Researcher: The surface to be covered is a patch of strands, helices and loops on a DUF4192 family protein from Cellulomonas.

The target sequence is: MTSAPLHEWDDWEDEPGRYPSYLDDDGPDDDLPLPPGEVLVCPADVLEFMLPLIGPERAGPMALWCALVDHEDRTLPLVMPISDVPMRPDPELVTSLVGQLREVLQDRVPDGGLVFAVVRRTGGDRGGVEVAWCAALMAAAEHAGVRVRAVAAVGRDRARVLQW

The starting minibinder, 89 residues long, is: PPPPPPPPRPALLRLVIELLRLDDDGWDDVDFEEVLEASDELAREIAERDGYPDLRASVARNPDGTVDVSFFYGKSIVTQFRVRFLRPR

Folding the sequences together gives this model.
């Protein structure tokens, strides 16, 4: 624990190991159940979802960002940025990644799907790197029987959906 | 000296599965300190079970209310991967 809490907007009396829930834990500040994520109905929705999350990392080293959607294409409450991916997709790496994401979907998200963003500072369009990664991801997903909602290319100054 | 190898992908996906279960199983109060503790316990469990004793986790709150759980080796980050929880807006 750092000595100075960052952005401390704690909801009072939240402590580790607090097991009994008392009467006022469920709504002292108009807290509501977590809202559902956003439904991705068109390619622009993918960019509206991914770009703020990637943020300044659009200008960083190459990365693959992964997100999950449910059977209605509603985003789930997490994303997974994967750093240090190679410029050229390694088929074994991509097959292993997609297979493992398939297991997550099978365990938690029936009929769910994947969203990817290939992030590279000079990217954001149909460059050779982005096209190759998109093709590799789609091929691995087809082989594994996993649904891909979208693959986006994201760069510092531009972005585009390569696969919808 | 050569950098350590990246963690195997099975350990990463097992972590994602467990974090999704924590969200499903009773984070009704949305207590980010419980997210911190759960993430640290999970990183230790994966480190022990999968043989990555230098695997560490760190958790950070972002200004927009999202929470990053980052995993890295040792003192230097040679390979980093993250899971970011999307807090309701």
């Amino acid at each position: 624990m750092t000595s100075a809490p960052l952005h401390e907007w704690d909801d009072w009396e939240d402590e580790p190991g607090r097991y009994p829930s008392y009467l006022d834990d469920d709504g002292p500040d108009d807290d509501l159940p977590l809202p559902p994520g956003e439904v991705l109905v068109c390619p622009a929705d993918v960019l509206e979802f991914m770009l703020p999350l990637i943020g300044p990392e659009r200008a960083g080293p190459m990365a693959l960002w992964c997100a999950l959607v449910d059977h209605e294409d509603r985003t789930l409450p997490l994303v997974m940025p994967i750093s240090d991916v190679p410029m050229r997709p390694d088929p074994e790496l991509v097959t292993s990644l997609v297979g493992q994401l398939r297991e997550v979907l099978q365990d938690r998200v029936p009929d769910g799907g994947l969203v990817f963003a290939v992030v590279r500072r000079t990217g954001g369009d149909r460059g050779g790197v982005e096209v190759a990664w998109c093709a590799a991801l789609m091929a691995a997903a087809e082989h594994a029987g996993v649904r891909v909602r979208a693959v986006a290319a994201v760069g510092r100054d531009r972005a585009r959906v390569l696969q919808w | 000296p050569p950098p350590p190898p990246p963690p195997p992908r099975p350990a990463l996906l097992r972590l994602v599965i467990e974090l999704l279960r924590l969200d499903d199983d009773g984070w009704d109060d949305v207590d980010f300190e419980e997210v911190l503790e759960a993430s640290d316990e999970l990183a230790r469990e994966i480190a022990e079970r999968d043989g990555y004793p230098d695997l560490r986790a760190s958790v950070a709150r972002n200004p927009d209310g999202t929470v990053d759980v980052s995993f890295f080796y040792g003192k230097s980050i040679v390979t980093q991967f993250r899971v970011r929880f999307l807090r309701p807006r």

Modeller: All structures and outcomes here are computed, with effects on binding inferred from scoring predicted complexes rather than measured.

Researcher: Each variant makes replacements in the current lead, initially the starting binder. How does R84Q, in its third strand, fare?

Modeller: Arg84 has no assignable contacts, because the starting binder is not reliably placed. The variant is inferior by the score. Its placement is also uncertain, leaving the cause unknown.

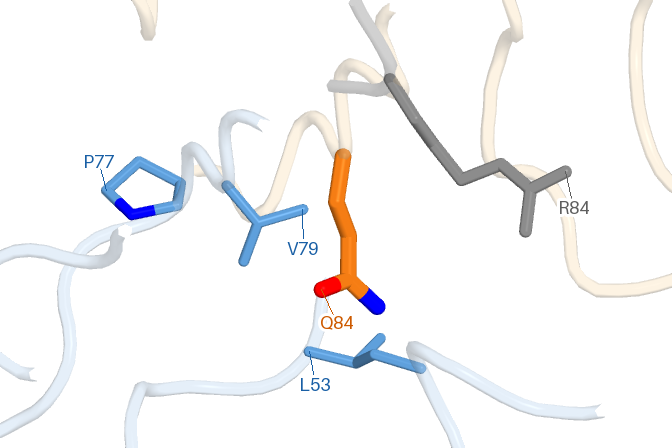
R84Q near target Leu53, Pro77 and Val79, with the old binder overlaid on the new pose, the old side chain gray, the new orange and target residues blue. In every panel, a dashed line is a polar contact in that particular model; the text follows the consensus of the predictions, so the two can differ.

Researcher: What about V78L+L86Q?

Modeller: Both are loop residues without known partners. This pair is inferior, and still yields no dependable pose to interpret.

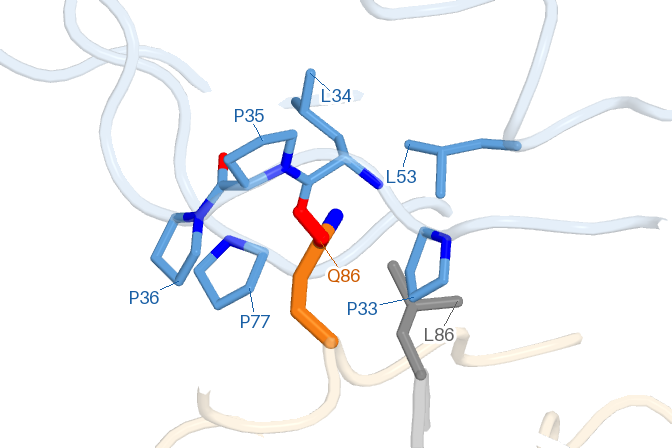
L86Q near target Leu34, Pro35, Leu53 and Pro77, with the old binder overlaid.

Researcher: And P10F, in the first helix?

Modeller: Pro10 likewise has no defined contacts. The variant is superior by the score and becomes the current lead. The binder now has a credible pose, with Phe10 against target Ile82, Leu93, Ser96, Leu97 and Gln100. The aromatic ring probably covers this largely hydrophobic patch better, and removing proline may also help the helix.

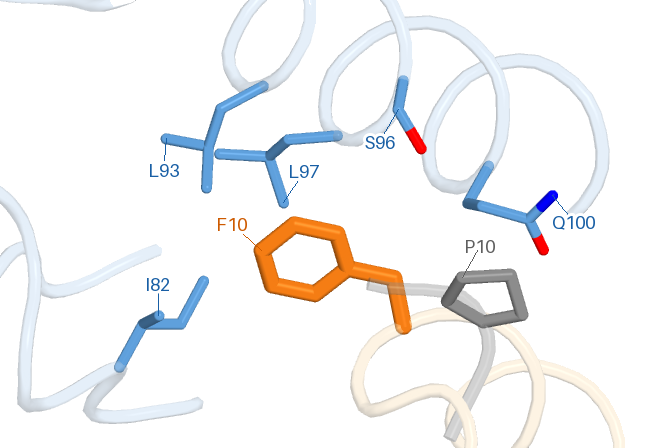
P10F with target Ile82, Leu93, Ser96, Leu97 and Gln100.

Researcher: With Phe10 carried forward, what does P6R do?

Modeller: Pro6, in the opening loop, makes no consistent target contact. The score rates this variant far inferior. It loses its reliable placement, which the contacts do not explain.

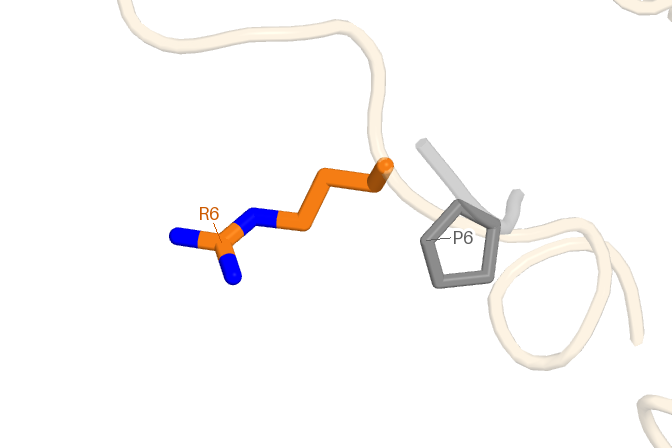
P6R overlaid on the earlier pose, with no target residue close enough to draw.

Researcher: How about V83T+R87W?

Modeller: Val83, in the third strand, rests on target Leu78 and Met80, while loop residue Arg87 lies against target Leu34. The result is inferior, with no trustworthy pose. A hydroxyl may suit the hydrophobic contact poorly, or tryptophan may be too bulky, but the effects cannot be separated.

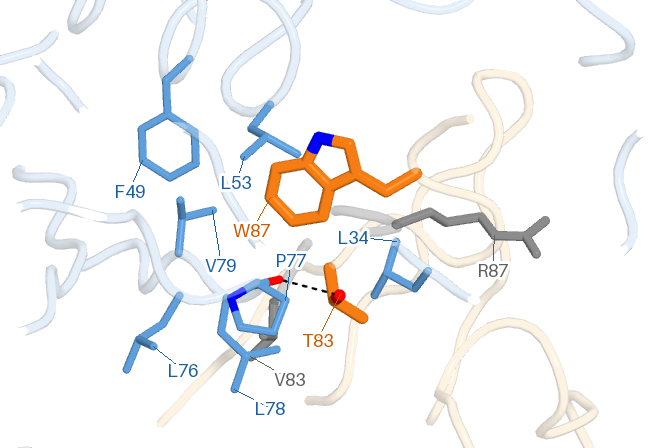
V83T+R87W near target Leu34, Pro77, Leu78 and Val79.

Researcher: And R87N alone?

Modeller: It alters the same contact with target Leu34 and scores about level, so the current lead stays. Asn87 only grazes target Pro77, while a shifted pose brings binder Leu20 onto target Leu78, possibly compensating.

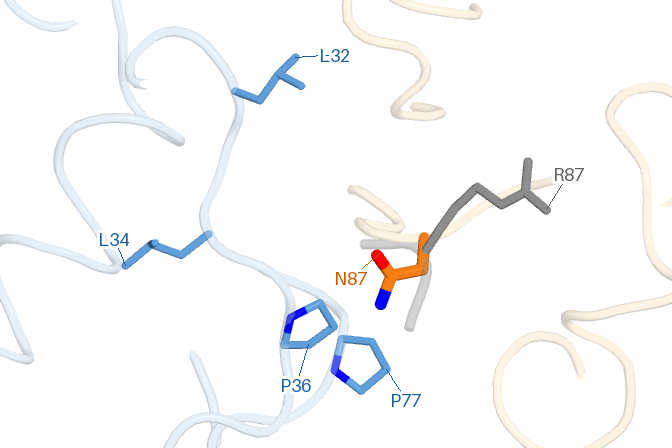
R87N with target Leu32, Leu34, Pro36 and Pro77.

Researcher: What happens with L13Q+F85H?

Modeller: Leu13, in the first helix, contacts target Met80 and Leu101, and Phe85, in the third strand, meets target Leu78. This variant is far inferior by the score and cannot be placed with confidence. More polar side chains probably match these hydrophobic partners badly, though neither replacement is isolated.

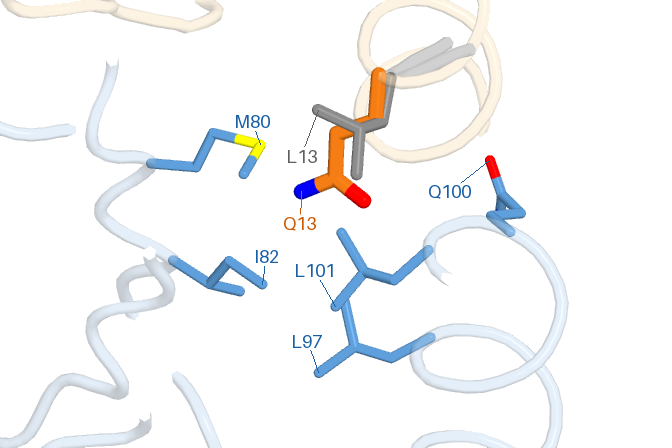
L13Q with target Met80, Ile82, Leu97, Gln100 and Leu101.

Researcher: What about R82H, in the third strand?

Modeller: Arg82 forms a salt bridge with target Glu57 and leans on target Pro81. Histidine is inferior here, keeping the Pro81 contact but not the bridge. As the pose moves, binder Leu86 meets target Val79, and binder Arg84 loses its hydrogen bond to the target's Leu53 backbone. Shorter and mostly neutral, histidine is probably a poorer partner for glutamate.

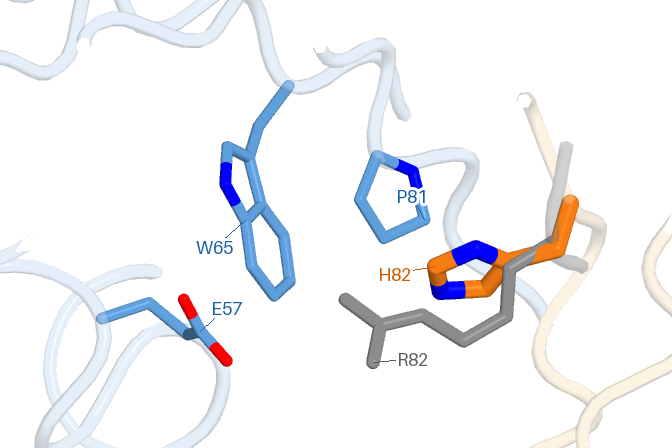
R82H with target Glu57, Trp65 and Pro81.

Researcher: And R82S?

Modeller: The same contacts with target Glu57 and Pro81 are involved. Serine is also inferior, and the pose becomes uncertain. Both results suggest that this position benefits from a long, positive side chain.

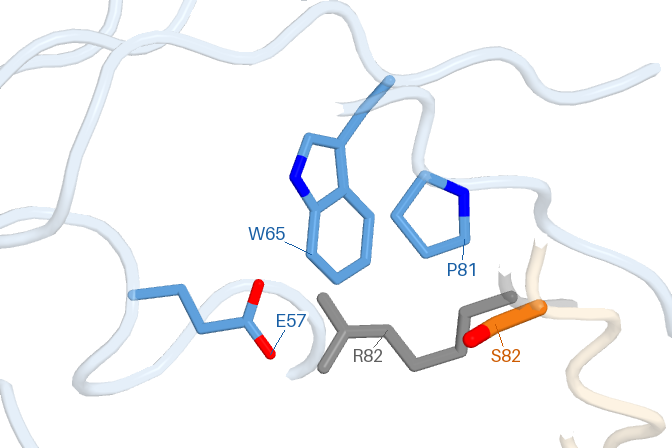
R82S with target Glu57, Trp65 and Pro81.

Researcher: How does A60Q compare?

Modeller: Ala60, in the first strand, has no regular target partner. By the score the variant is inferior. No reliable pose emerges, and the contacts offer no reason.

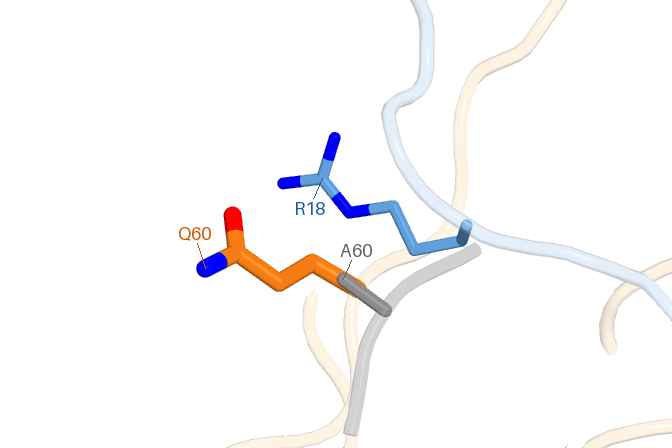
A60Q overlaid on the earlier pose, near target Arg18.

Researcher: What does A11E do in the first helix?

Modeller: Ala11 just brushes target Gln100. The score is essentially unchanged, and the replacement is not kept. Glu11 touches Gln100 just as lightly, which may explain the tolerance. In the shifted pose, binder Arg14 hydrogen-bonds to target Gln100 and contacts target Glu103, and binder Gln80 gains a backbone hydrogen bond with target Ser83. Binder Trp27, however, leaves target Leu78.

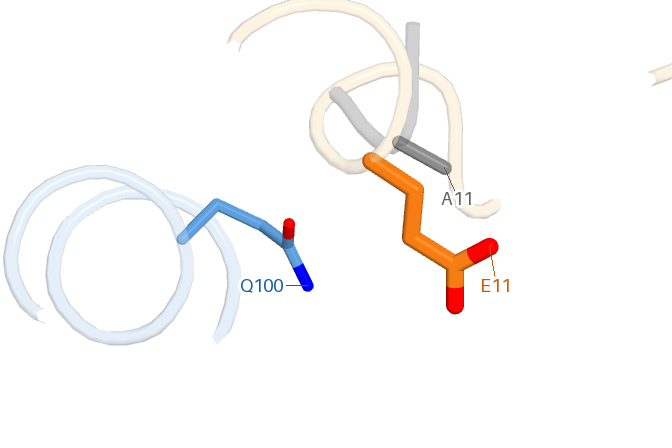
A11E with target Gln100.

Researcher: And L36F+D64E?

Modeller: Neither Leu36, in the second helix, nor Asp64, in a loop, consistently touches the target. The pair proves inferior. The pose shifts, but neither new residue finds a steady partner, so the cause is unclear.

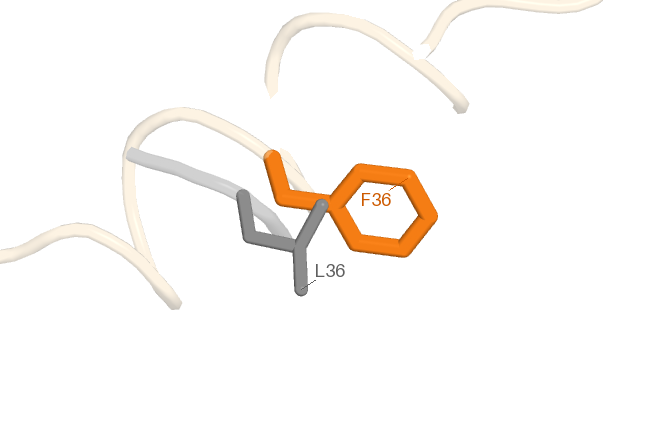
L36F with the old binder overlaid and no target residue close enough to draw.

Researcher: What about R9K+E18Q, both in the first helix?

Modeller: Arg9 hydrogen-bonds to the target's Ser83 backbone. Glu18 forms a salt bridge with target Arg108 but sits near the like charge of target Asp107. This combination is inferior by the score. Lys9 makes a backbone hydrogen bond with target Gln100, while Gln18 has no lasting contact. The binder moves, its Leu20 meeting target Leu78, its Leu86 meeting target Pro36 and its Asp24 pairing with target Arg108. Its Phe10 and Trp27 lose target Gln100 and Leu78, respectively. The losses may outweigh the gains, but neither replacement can be singled out.

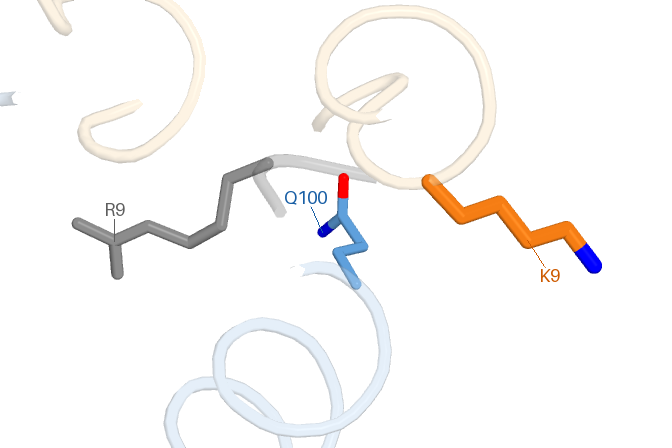
R9K near target Gln100, with the old binder overlaid.

Researcher: How does P6R+D24I fare?

Modeller: Pro6 and Asp24 are loop residues without stable target contacts. The variant is far superior by the score and becomes the current lead. Neither new side chain has a steady partner either, but the pose shifts. Binder Leu13 trades target Leu101 for Leu97, and binder Ile17 settles on target Gln100 and Leu101. Binder Phe10 and Val83 lose target Gln100 and Leu78, respectively. The benefit may be indirect, through reseating the first helix. Since P6R alone is far inferior, D24I matters here, but whether it needs Arg6 is unknown.

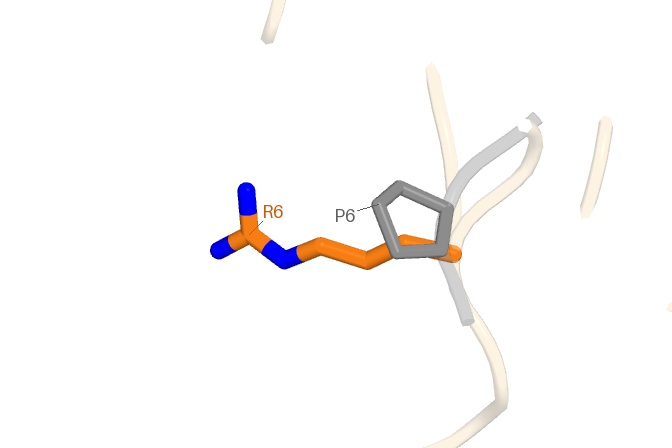
P6R with the old binder overlaid and no target residue close enough to draw.

Researcher: And W27I+D29K?

Modeller: In the loop after the first helix, Trp27 nestles among target Leu68, Leu76, Leu78, Val104, Arg108 and Val109, and Asp29 touches target Leu34. The score marks this variant as far inferior. Ile27 retains only target Leu78, and Lys29 has no steady contact. Binder Asp28 also loses target Leu34, although binder Phe10 gains target Ser96. Isoleucine probably underfills the pocket, but the charge reversal may contribute too.

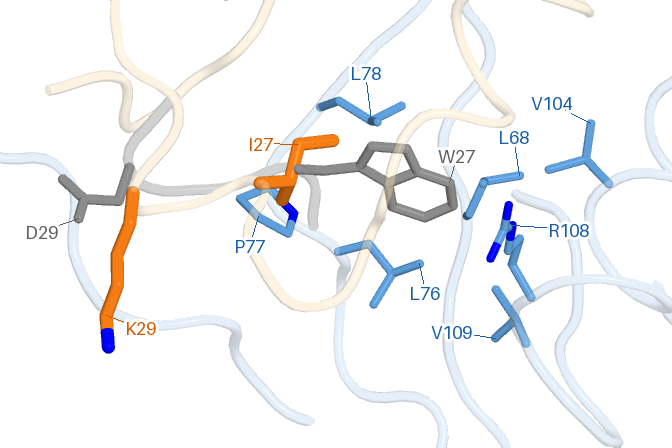
W27I+D29K with target Leu68, Leu76, Leu78, Val104, Arg108 and Val109.

Researcher: Which design is best overall?

Modeller: The one carrying P6R+P10F+D24I, which is far superior to the start by the score and has a confidently predicted interface.

Its sequence is: PPPPPRPPRFALLRLVIELLRLDIDGWDDVDFEEVLEASDELAREIAERDGYPDLRASVARNPDGTVDVSFFYGKSIVTQFRVRFLRPR

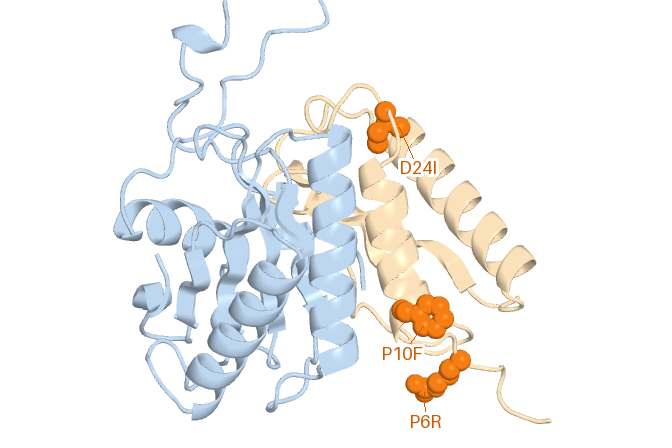
The final complex, with the target pale blue, the binder pale orange and side chains differing from the start as orange spheres.

Researcher: What does this target want from a binder?

Modeller: The predictions favor a hydrophobic center. Binder Leu13, Val16, Ile17 and Leu20 cover the patch around target Met80, Leu97, Leu101 and Val104, and a large aromatic, binder Trp27, fills the adjoining pocket. Binder Phe10 helps establish a pose, though it is not among the final contacts.

Alongside, binder Gln80, Arg82, Arg84 and Leu86 pair backbone to backbone with target Ser83, Pro81, Val79 and Pro77, with Leu86 also covering target Phe49 and Leu53. Long, positive side chains suit the surrounding acids: binder Arg82 and Arg84 reach target Glu57, binder Arg9 reaches target Asp90, and binder Arg21 reaches target Glu103 and Asp107.

The predictions disfavor shorter, neutral residues at binder position 82. Less certainly, because those replacements come in pairs, they argue against polar residues at 13, 83 and 85 and a smaller side chain at 27.